# Antibody Fv design against a Planococcaceae sterol carrier protein

The target is a sterol carrier protein from Planococcaceae, possibly a single domain of it: MSGVAINNLIEKIDQDGSGLRGYKNTIQFEFTDVGETYNVQFLEDKAVVVDEVERAACVVQITSENFEKLVAGELNPQTAFFFGKIKAKGDLSQLLKLSSILDYYQK

The starting Fv, numbered sequentially along each chain: VH: EVQLVQSGAEVKKPGESLRISCKGSGYTFTKSYIEWVRQMPGKGLEWMGDIDSDDSDTNYSPSFQGHVTISADKSISTAYLQWSSLKASDTAMYYCARVDVPNLKLFDYWGQGTLVTVSS VL: DIVMTQTPLSLPVTPGEPASISCKSSQSLLLEGFEIEFLTWYLQKPGQSPQLLIYWVSDRASGVPDRFSGSGSGTDFTLKISRVEAEDVGVYYCQNQLEGLATFGQGTKLEIK

Backbone model:
């Protein structure tokens, strides 16, 4: 389910990249329940999954179930970080930017 | 009124199993975490771990990982702390406490405590 | 893990005098972009369960007298009692929670001398 949620988000961004508001960064998602990793490159008006990345701005560790809740707006990123449903390394302010992006594409 | 009611005192021998309980009432149990805290005789408070009452997701202190199991049954608004094999060093007072998730208040209500005595 | 260090560990106070308790965290509780610091104070009176005093650094819990105040940010936090009363005796604990881990300070035993 994790790869479906990520690919679905990327398809929405490809159709309408304005929700990124020029965001350019790479976020690595590590799905701890299934052992999968996705490198999502946000490129201002589009996003892609890349196979390898030298350095992500933020590494997000989350279960696939919690990621689905996050995308659906059922889980607040700040609260999730506080209670340990999201663990993160790198630039933690990127979690707030991710939340803004997800809010735009939850339509 | 919010209440956390814990199971009664226990006297056990090393090697025995034990499960103690914490029942919440007066609020929506699934909108909370239940925290477990150990207090050894004459010592301070030690956080052991917690559980999300809704989905049973758990966090453990590194000091207690693998030594205890935290679980919950949301159908009866109850959280549990369990040992598979008690040690004499487990002799302590054990508290449960609530985190109010919607209001982000940590440990705003505490249970009365469960005294566990483990001796030969 | 974040280590919480309280000072002093023992605090004898004359009734009516002020008291001050320090709590220092091993890393900042103030994260860039996050607005809330989850620094909390509890009182455990003799023979009782702990009770919430102060949450979010400085907000008093319901029923807590205004002689109790909390302050600080980042790594340095303080609990003050403007005029100590006999009912204030007990052990005071600071606590934080971050990334699903909670940590208590060692406790400060406040006594009437």
């Amino acid at each position: 389910m994790s790869g479906v949620a990520i690919n679905n988000l990327i398809e929405k961004i490809d159709q309408d990249g304005s929700g990124l508001r020029g965001y350019k960064n790479t976020i690595q998602f590590e799905f701890t329940d299934v052992g999968e990793t996705y490198n999502v490159q946000f490129l201002e008006d589009k996003a892609v999954v890349v196979d390898e990345v030298e350095r992500a701005a933020c590494v997000v560790q989350i279960t696939s179930e919690n990621f689905e809740k996050l995308v659906a707006g059922e889980l607040n990123p700040q609260t999730a970080f506080f209670f340990g449903k999201i663990k993160a390394k790198g630039d933690l302010s990127q979690l707030l930017k991710l939340s803004s992006i997800l809010d735009y594409y939850q339509k | 009124e919010v209440q956390l009611v814990q199971s009664g005192a226990e006297v056990k021998k090393p090697g025995e199993s034990l499960r103690i309980s914490c029942k919440g009432s007066g609020y929506t149990f699934t909108k909370s975490y239940i925290e477990w805290v150990r207090q050894m005789p004459g010592k301070g408070l030690e956080w052991m771990g917690d559980i999300d009452s809704d989905d049973s997701d758990t966090n453990y202190s590194p000091s207690f990982q693998g030594h205890v199991t935290i679980s919950a049954d949301k159908s009866i608004s109850t959280a549990y702390l369990q040992w598979s094999s008690l040690k004499a060093s487990d002799t302590a007072m054990y508290y449960c406490a609530r985190v109010d998730v919607p209001n982000l208040k940590l440990f705003d209500y505490w249970g009365q405590g469960t005294l566990v005595t483990v001796s030969s | 893990d974040i280590v919480m260090t309280q000072t002093p560990l023992s605090l004898p106070v004359t009734p009516g005098e002020p008291a001050s308790i320090s709590c220092k965290s091993s890393q900042s509780l103030l994260l860039e972009g996050f607005e809330i610091e989850f620094l909390t104070w509890y009182l455990q009176k003799p023979g009782q369960s702990p009770q919430l005093l102060i949450y979010w650094v400085s907000d008093r819990a319901s029923g807590v007298p205004d002689r109790f105040s909390g302050s600080g940010s980042g790594t340095d936090f303080t609990l003050k009692i403007s005029r100590v009363e006999a009912e204030d005796v007990g052990v005071y604990y600071c606590q934080n929670q971050l990334e699903g881990l909670a940590t208590f300070g060692q406790g400060t035993k406040l006594e009437i001398k």

All structures and binding outcomes here come from a model, and none is measured.

## CDR-H1, CDR-H2 and CDR-L1

The first trial is VH Y33→S + VH D52→R. VH Y33, in CDR-H1, rests against target F83, and VH D52, in CDR-H2, forms a salt bridge with target K85. Is predicted binding improved over the starting design, the current lead?

No, it declines sharply, and the model cannot place the variant reliably. Serine removes an aromatic surface and arginine sets a positive charge beside a lysine, so either could be responsible.

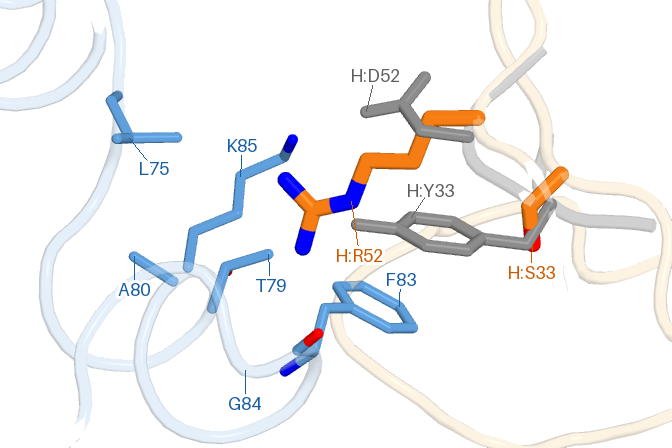
VH Y33→S + VH D52→R laid onto the earlier pose near target F83 and K85, with old side chains gray, new ones orange and target residues blue. Here and below, any dashes link polar atoms that lie close in one sampled model; the text counts only contacts that most of the models share.

VL I36, in CDR-L1, makes no lasting contact with the target. What does VL I36→L do to predicted binding?

It leaves it essentially unchanged, and the lead stays. The leucine only grazes target F82, probably too lightly to matter.

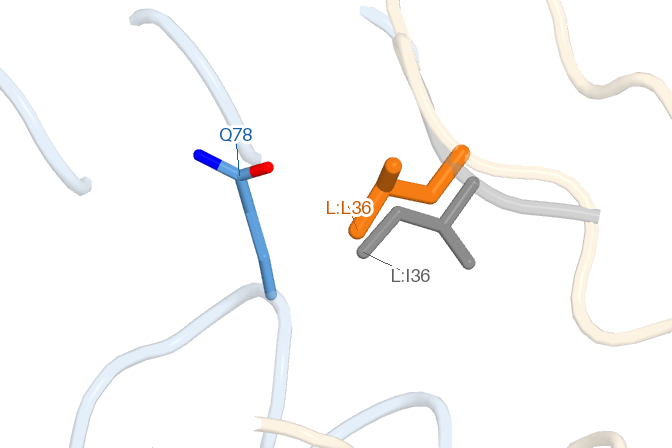
VL I36→L with target Q78.

VL F34, also in CDR-L1, lies against target Q78, F81 and L96. Does pairing VH Y33→S + VL F34→L, which also replaces the ring on target F83, improve predicted affinity?

No, affinity drops, and no dependable pose emerges. Two aromatic contacts change at once, so their effects cannot be separated.

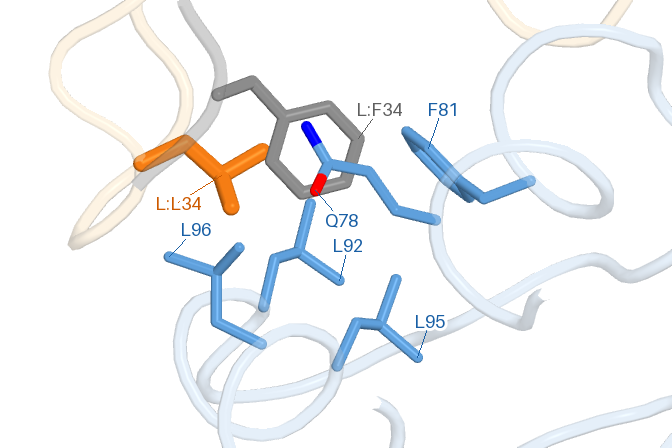
VL F34→L with target Q78, F81, L92 and L96.

## CDR-L3 and the acidic side of CDR-H2

In CDR-L3, VL L98 touches target F81, and VL G100 makes a backbone hydrogen bond with target F82. What does VL L98→E + VL G100→Y do to predicted affinity?

It lowers it. The tyrosine keeps the hydrogen bond and reaches target F83 and G84, but the glutamate finds no stable partner. Between them, VL E99 loses its packing on target F81 and its backbone bond to target F82. Added charge or bulk may unseat the loop.

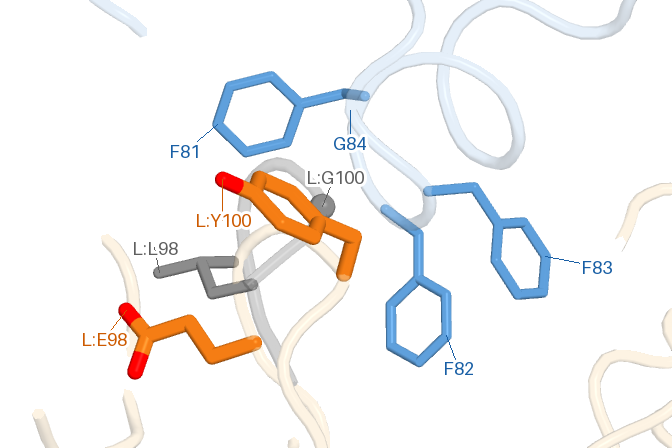
VL L98→E + VL G100→Y with target F81, F82, F83 and G84.

VH D55, in CDR-H2, forms salt bridges with target K69 and K85, while VL L98 meets target F81. Is VH D55→Y + VL L98→E predicted to help, hurt or be neutral?

It hurts, and the pose is uncertain. Tyrosine cannot balance the lysines' charge, and glutamate is a poor match for a phenyl ring. Both are plausible costs.

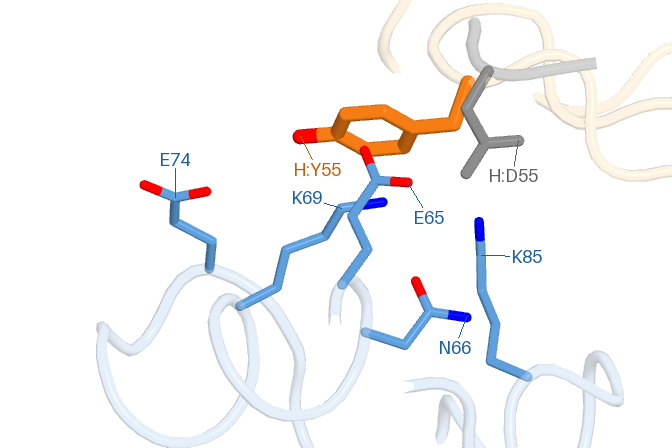
VH D55→Y with target N66, K69 and K85.

The next trial, VH D52→R + VL L31→I, alters the salt bridge to target K85 and a CDR-L1 contact with target F81. Does it improve predicted binding over the current lead?

No, binding declines, with no trustworthy pose. Charge reversal beside the lysine is the likelier cause, although isoleucine's different branching could contribute.

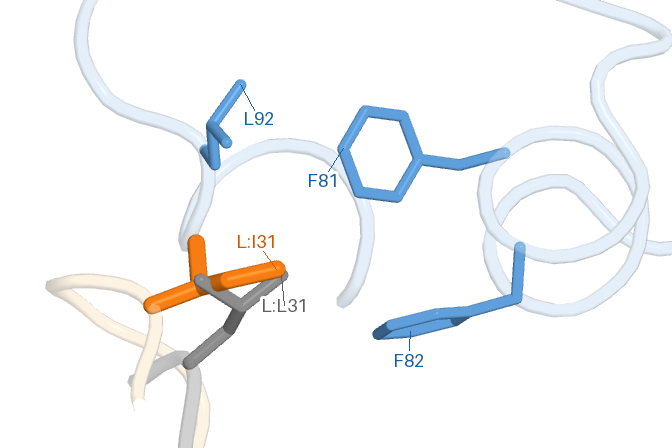
VL L31→I with target F81, F82 and L92.

What does VH D55→G alone, at the position bridging target K69 and K85, do to predicted binding?

It impairs it, and the model settles on no clear pose. Glycine and tyrosine differ greatly in size, but both lack the carboxylate, which suggests that negative charge is what counts here.

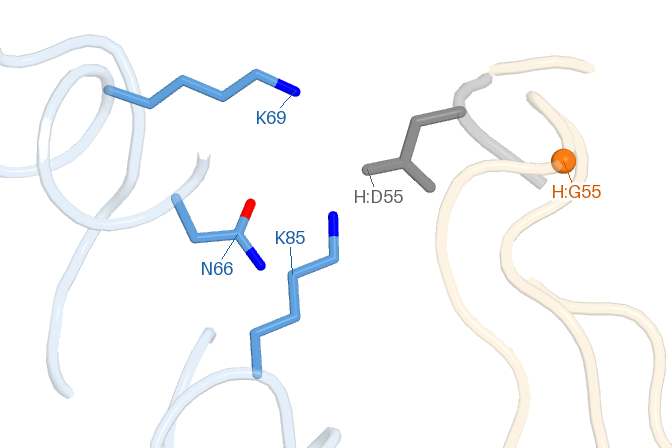
VH D55→G with target N66, K69 and K85.

## Around target F81, F82 and F83

VH Y33 covers target F83, whereas VH L106, in CDR-H3, has no consistent contact. Does VH Y33→P + VH L106→V improve predicted affinity?

No, affinity drops steeply, and the variant cannot be positioned with confidence. Proline removes the aromatic ring and constrains the backbone, while valine might disturb the support of CDR-H3.

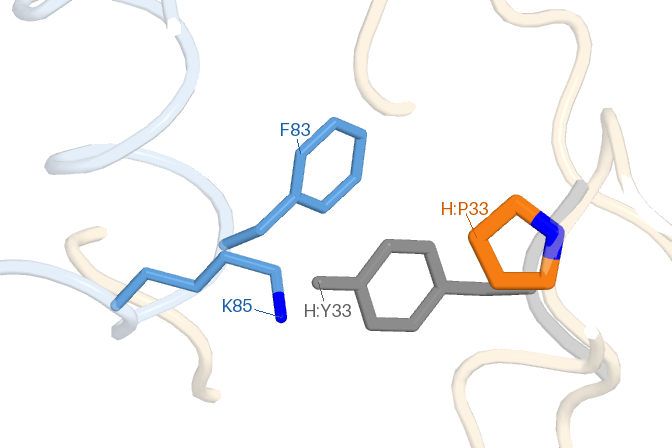
VH Y33→P laid onto the earlier pose, with target F83 and K85.

VL E99, in CDR-L3, packs against target F81 and hydrogen-bonds to the backbone of target F81, F82 and A88. What does VL E99→M do to predicted affinity?

Nothing meaningful, so the lead keeps glutamate. Methionine retains only the packing on target F81. Its flexible, nonpolar chain may fit well enough to offset the lost hydrogen bonds.

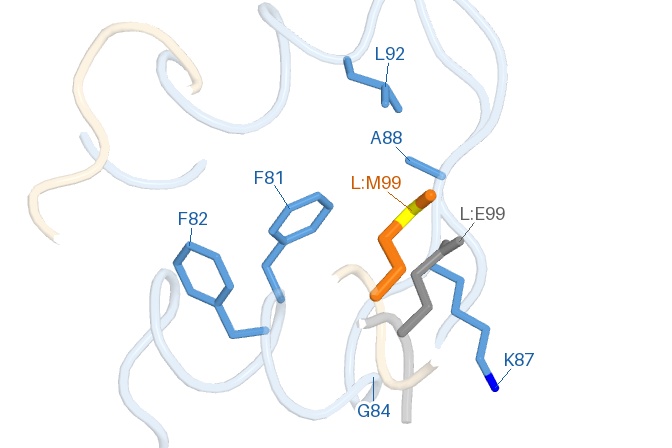
VL E99→M with target F81, F82, K87 and A88.

VH Y33→G changes only the residue resting on target F83. Is it predicted to help, hurt or be neutral?

It hurts, leaving no reliable pose. This trial isolates the position, and it agrees with the serine and proline variants: target F83 appears to need the tyrosine's broad surface.

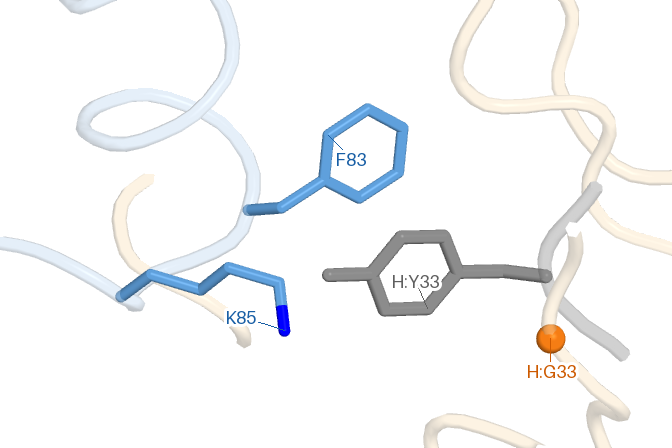
VH Y33→G with target F83 and K85.

VH V99, in CDR-H3, touches target F83, and VL L98 touches target F81. Does VH V99→I + VL L98→I improve predicted binding over the current lead?

Yes, binding improves, and both mutations enter the lead. VH I99 still meets target F83, while VL I98 now spans target F81 and F82. Small hydrophobic adjustments probably fit these helical phenylalanines more closely, though neither mutation can take the credit alone.

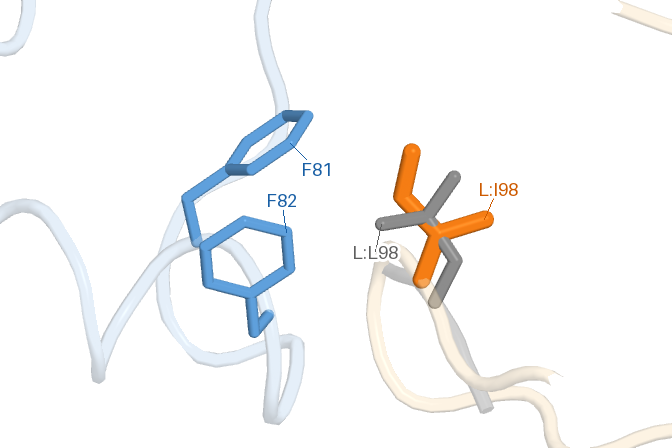
VL L98→I with target F81 and F82.

In this lead, VL F34 lies against target F81, F82, L95 and L96. What does VL F34→L do to predicted binding?

It enhances it, and the mutation is carried forward. The leucine contacts target F81 and L92, while VL L31 loses touch with target F82. A smaller aliphatic side chain may settle better into this patch despite having fewer partners. The earlier decline with VH Y33→S + VL F34→L therefore probably reflects the lost tyrosine, although the background differed.

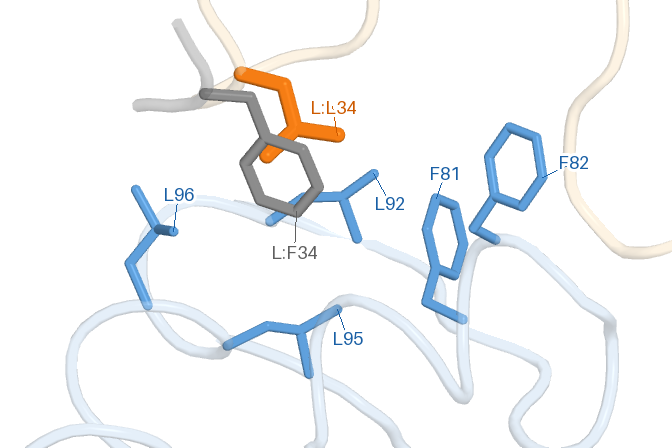
VL F34→L with target F81, F82, L92, L95 and L96.

## The light-chain loops and the rim of the interface

VH D57, in CDR-H2, forms a salt bridge with target K85. VL E99 has its earlier contacts and now also a backbone hydrogen bond to target K87. Does VH D57→E + VL E99→I improve predicted affinity?

No, affinity falls heavily, and the pose is unresolved. The longer acid may be misplaced at VH 57. Alternatively, isoleucine, which branches next to the backbone, may crowd a site that tolerated unbranched methionine.

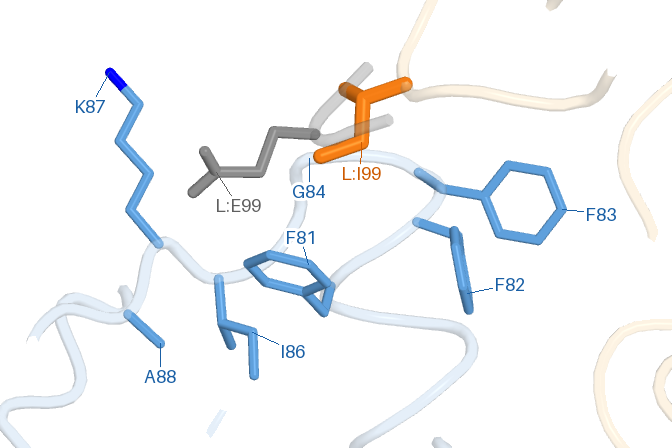
VL E99→I with target F81, F82, K87 and A88.

VL G100 still makes its backbone bond to target F82. What does VL G100→D do to predicted affinity?

It lowers it greatly. The bond survives, but VL I98 loses target F81 and F82, and VL L31 loses target L92. As in the tyrosine variant, neighbouring contacts suffer, suggesting that the loop needs glycine's small size or backbone freedom.

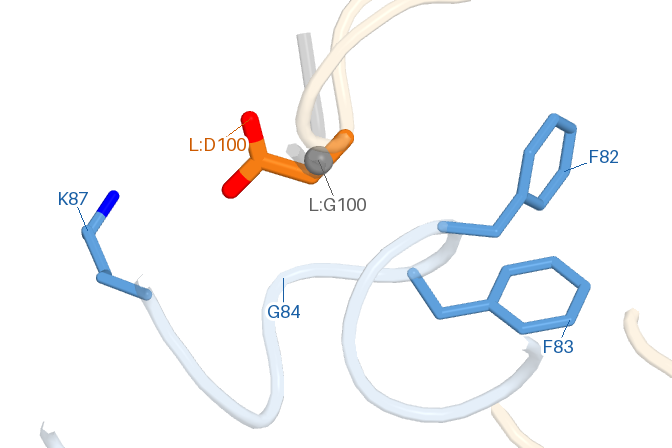
VL G100→D with target F82, F83, G84 and K87.

Neither VH P102, in CDR-H3, nor VL L30, in CDR-L1, stays in contact with the target. Is VH P102→K + VL L30→K predicted to help, hurt or be neutral?

It helps, and both mutations join the lead. Neither lysine makes a lasting contact either, so the contacts do not explain the gain. Altered loop shape or longer-range charge effects are only possibilities.

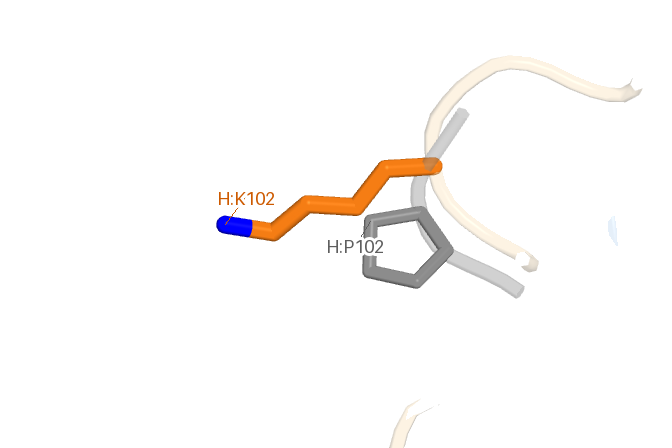
VH P102→K, with no target residue close enough to be drawn.

VL E99 still packs against target F81 and bonds with target F81, F82, K87 and A88. Does VL E99→H improve predicted binding over the current lead?

No, binding declines. Histidine keeps the packing and the backbone bond to target F82, but loses the other bonds. VL L31 also leaves target F81, while VH V101 gains a hydrogen bond to target T79. Methionine lost hydrogen bonds without penalty in an earlier lead, so shape may matter more: a rigid ring could fit less well than a flexible chain.

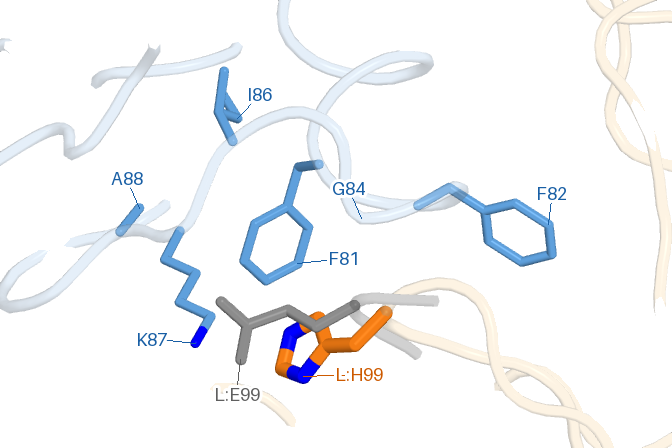
VL E99→H with target F81, F82, K87 and A88.

VL E32, in CDR-L1, sits against the like-charged target D91 and makes a backbone hydrogen bond with target L92. VL Q97, in CDR-L3, touches target F82. What does VL E32→N + VL Q97→L do to predicted binding?

It impairs it, so the lead stays. Asparagine keeps the backbone bond but gives up both the repulsion and the packing at target D91. The leucine meets target F83 instead of F82. Target F82 loses VH L104, VH L106 and VL I98 while gaining VL L31 and VL L34, and VH L104 picks up target T79. This rearrangement may outweigh any relief of repulsion, but neither mutation is tested alone.

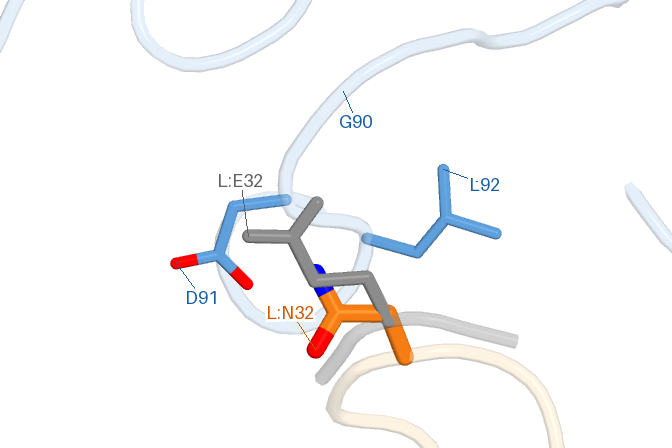
VL E32→N with target G90, D91 and L92.

## The complete interface

The best design overall carries VH V99→I + VH P102→K + VL L30→K + VL F34→L + VL L98→I. It is predicted to bind far better than the starting Fv, with moderate confidence in the modelled interface.

Its sequence is: VH: EVQLVQSGAEVKKPGESLRISCKGSGYTFTKSYIEWVRQMPGKGLEWMGDIDSDDSDTNYSPSFQGHVTISADKSISTAYLQWSSLKASDTAMYYCARIDVKNLKLFDYWGQGTLVTVSS VL: DIVMTQTPLSLPVTPGEPASISCKSSQSLKLEGLEIEFLTWYLQKPGQSPQLLIYWVSDRASGVPDRFSGSGSGTDFTLKISRVEAEDVGVYYCQNQIEGLATFGQGTKLEIK

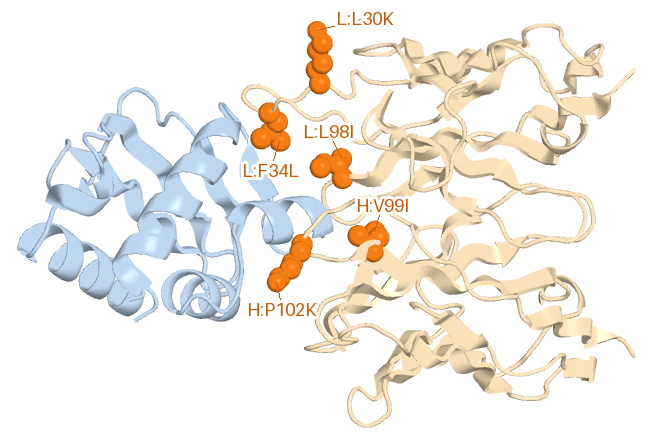
The final complex, with the target pale blue, the binder pale orange and side chains that differ from the start as orange spheres.

The predictions favor close, mostly hydrophobic packing around target F81, F82 and F83. Target F83 takes the aromatic VH Y33, supported by aliphatic VH I99, V101 and L104. Target F82 meets VH L104 and L106 along with VL F38, Q97 and I98. Target F81 takes VL L31, I98 and E99, and target L92 takes VL L31 and L34, with leucine preferred to phenylalanine at VL 34.

Beside this core, the predictions favor acids at VH 52 and 55, facing target K85 and K69, with the clearest evidence for VH D55. CDR-L3 bonds to the target backbone and does best with glycine at VL 100 and a flexible, unbranched side chain such as glutamate at VL 99. The lysines at VH 102 and VL 30 are favored as a pair, for reasons that remain unclear.

The predictions argue against shrinking VH Y33, removing or reversing the CDR-H2 charges, placing an acid at VL 98, putting a ring or early branch at VL 99, and adding a side chain at VL 100. Several of these warnings rest on paired mutations and are less certain than those tested singly.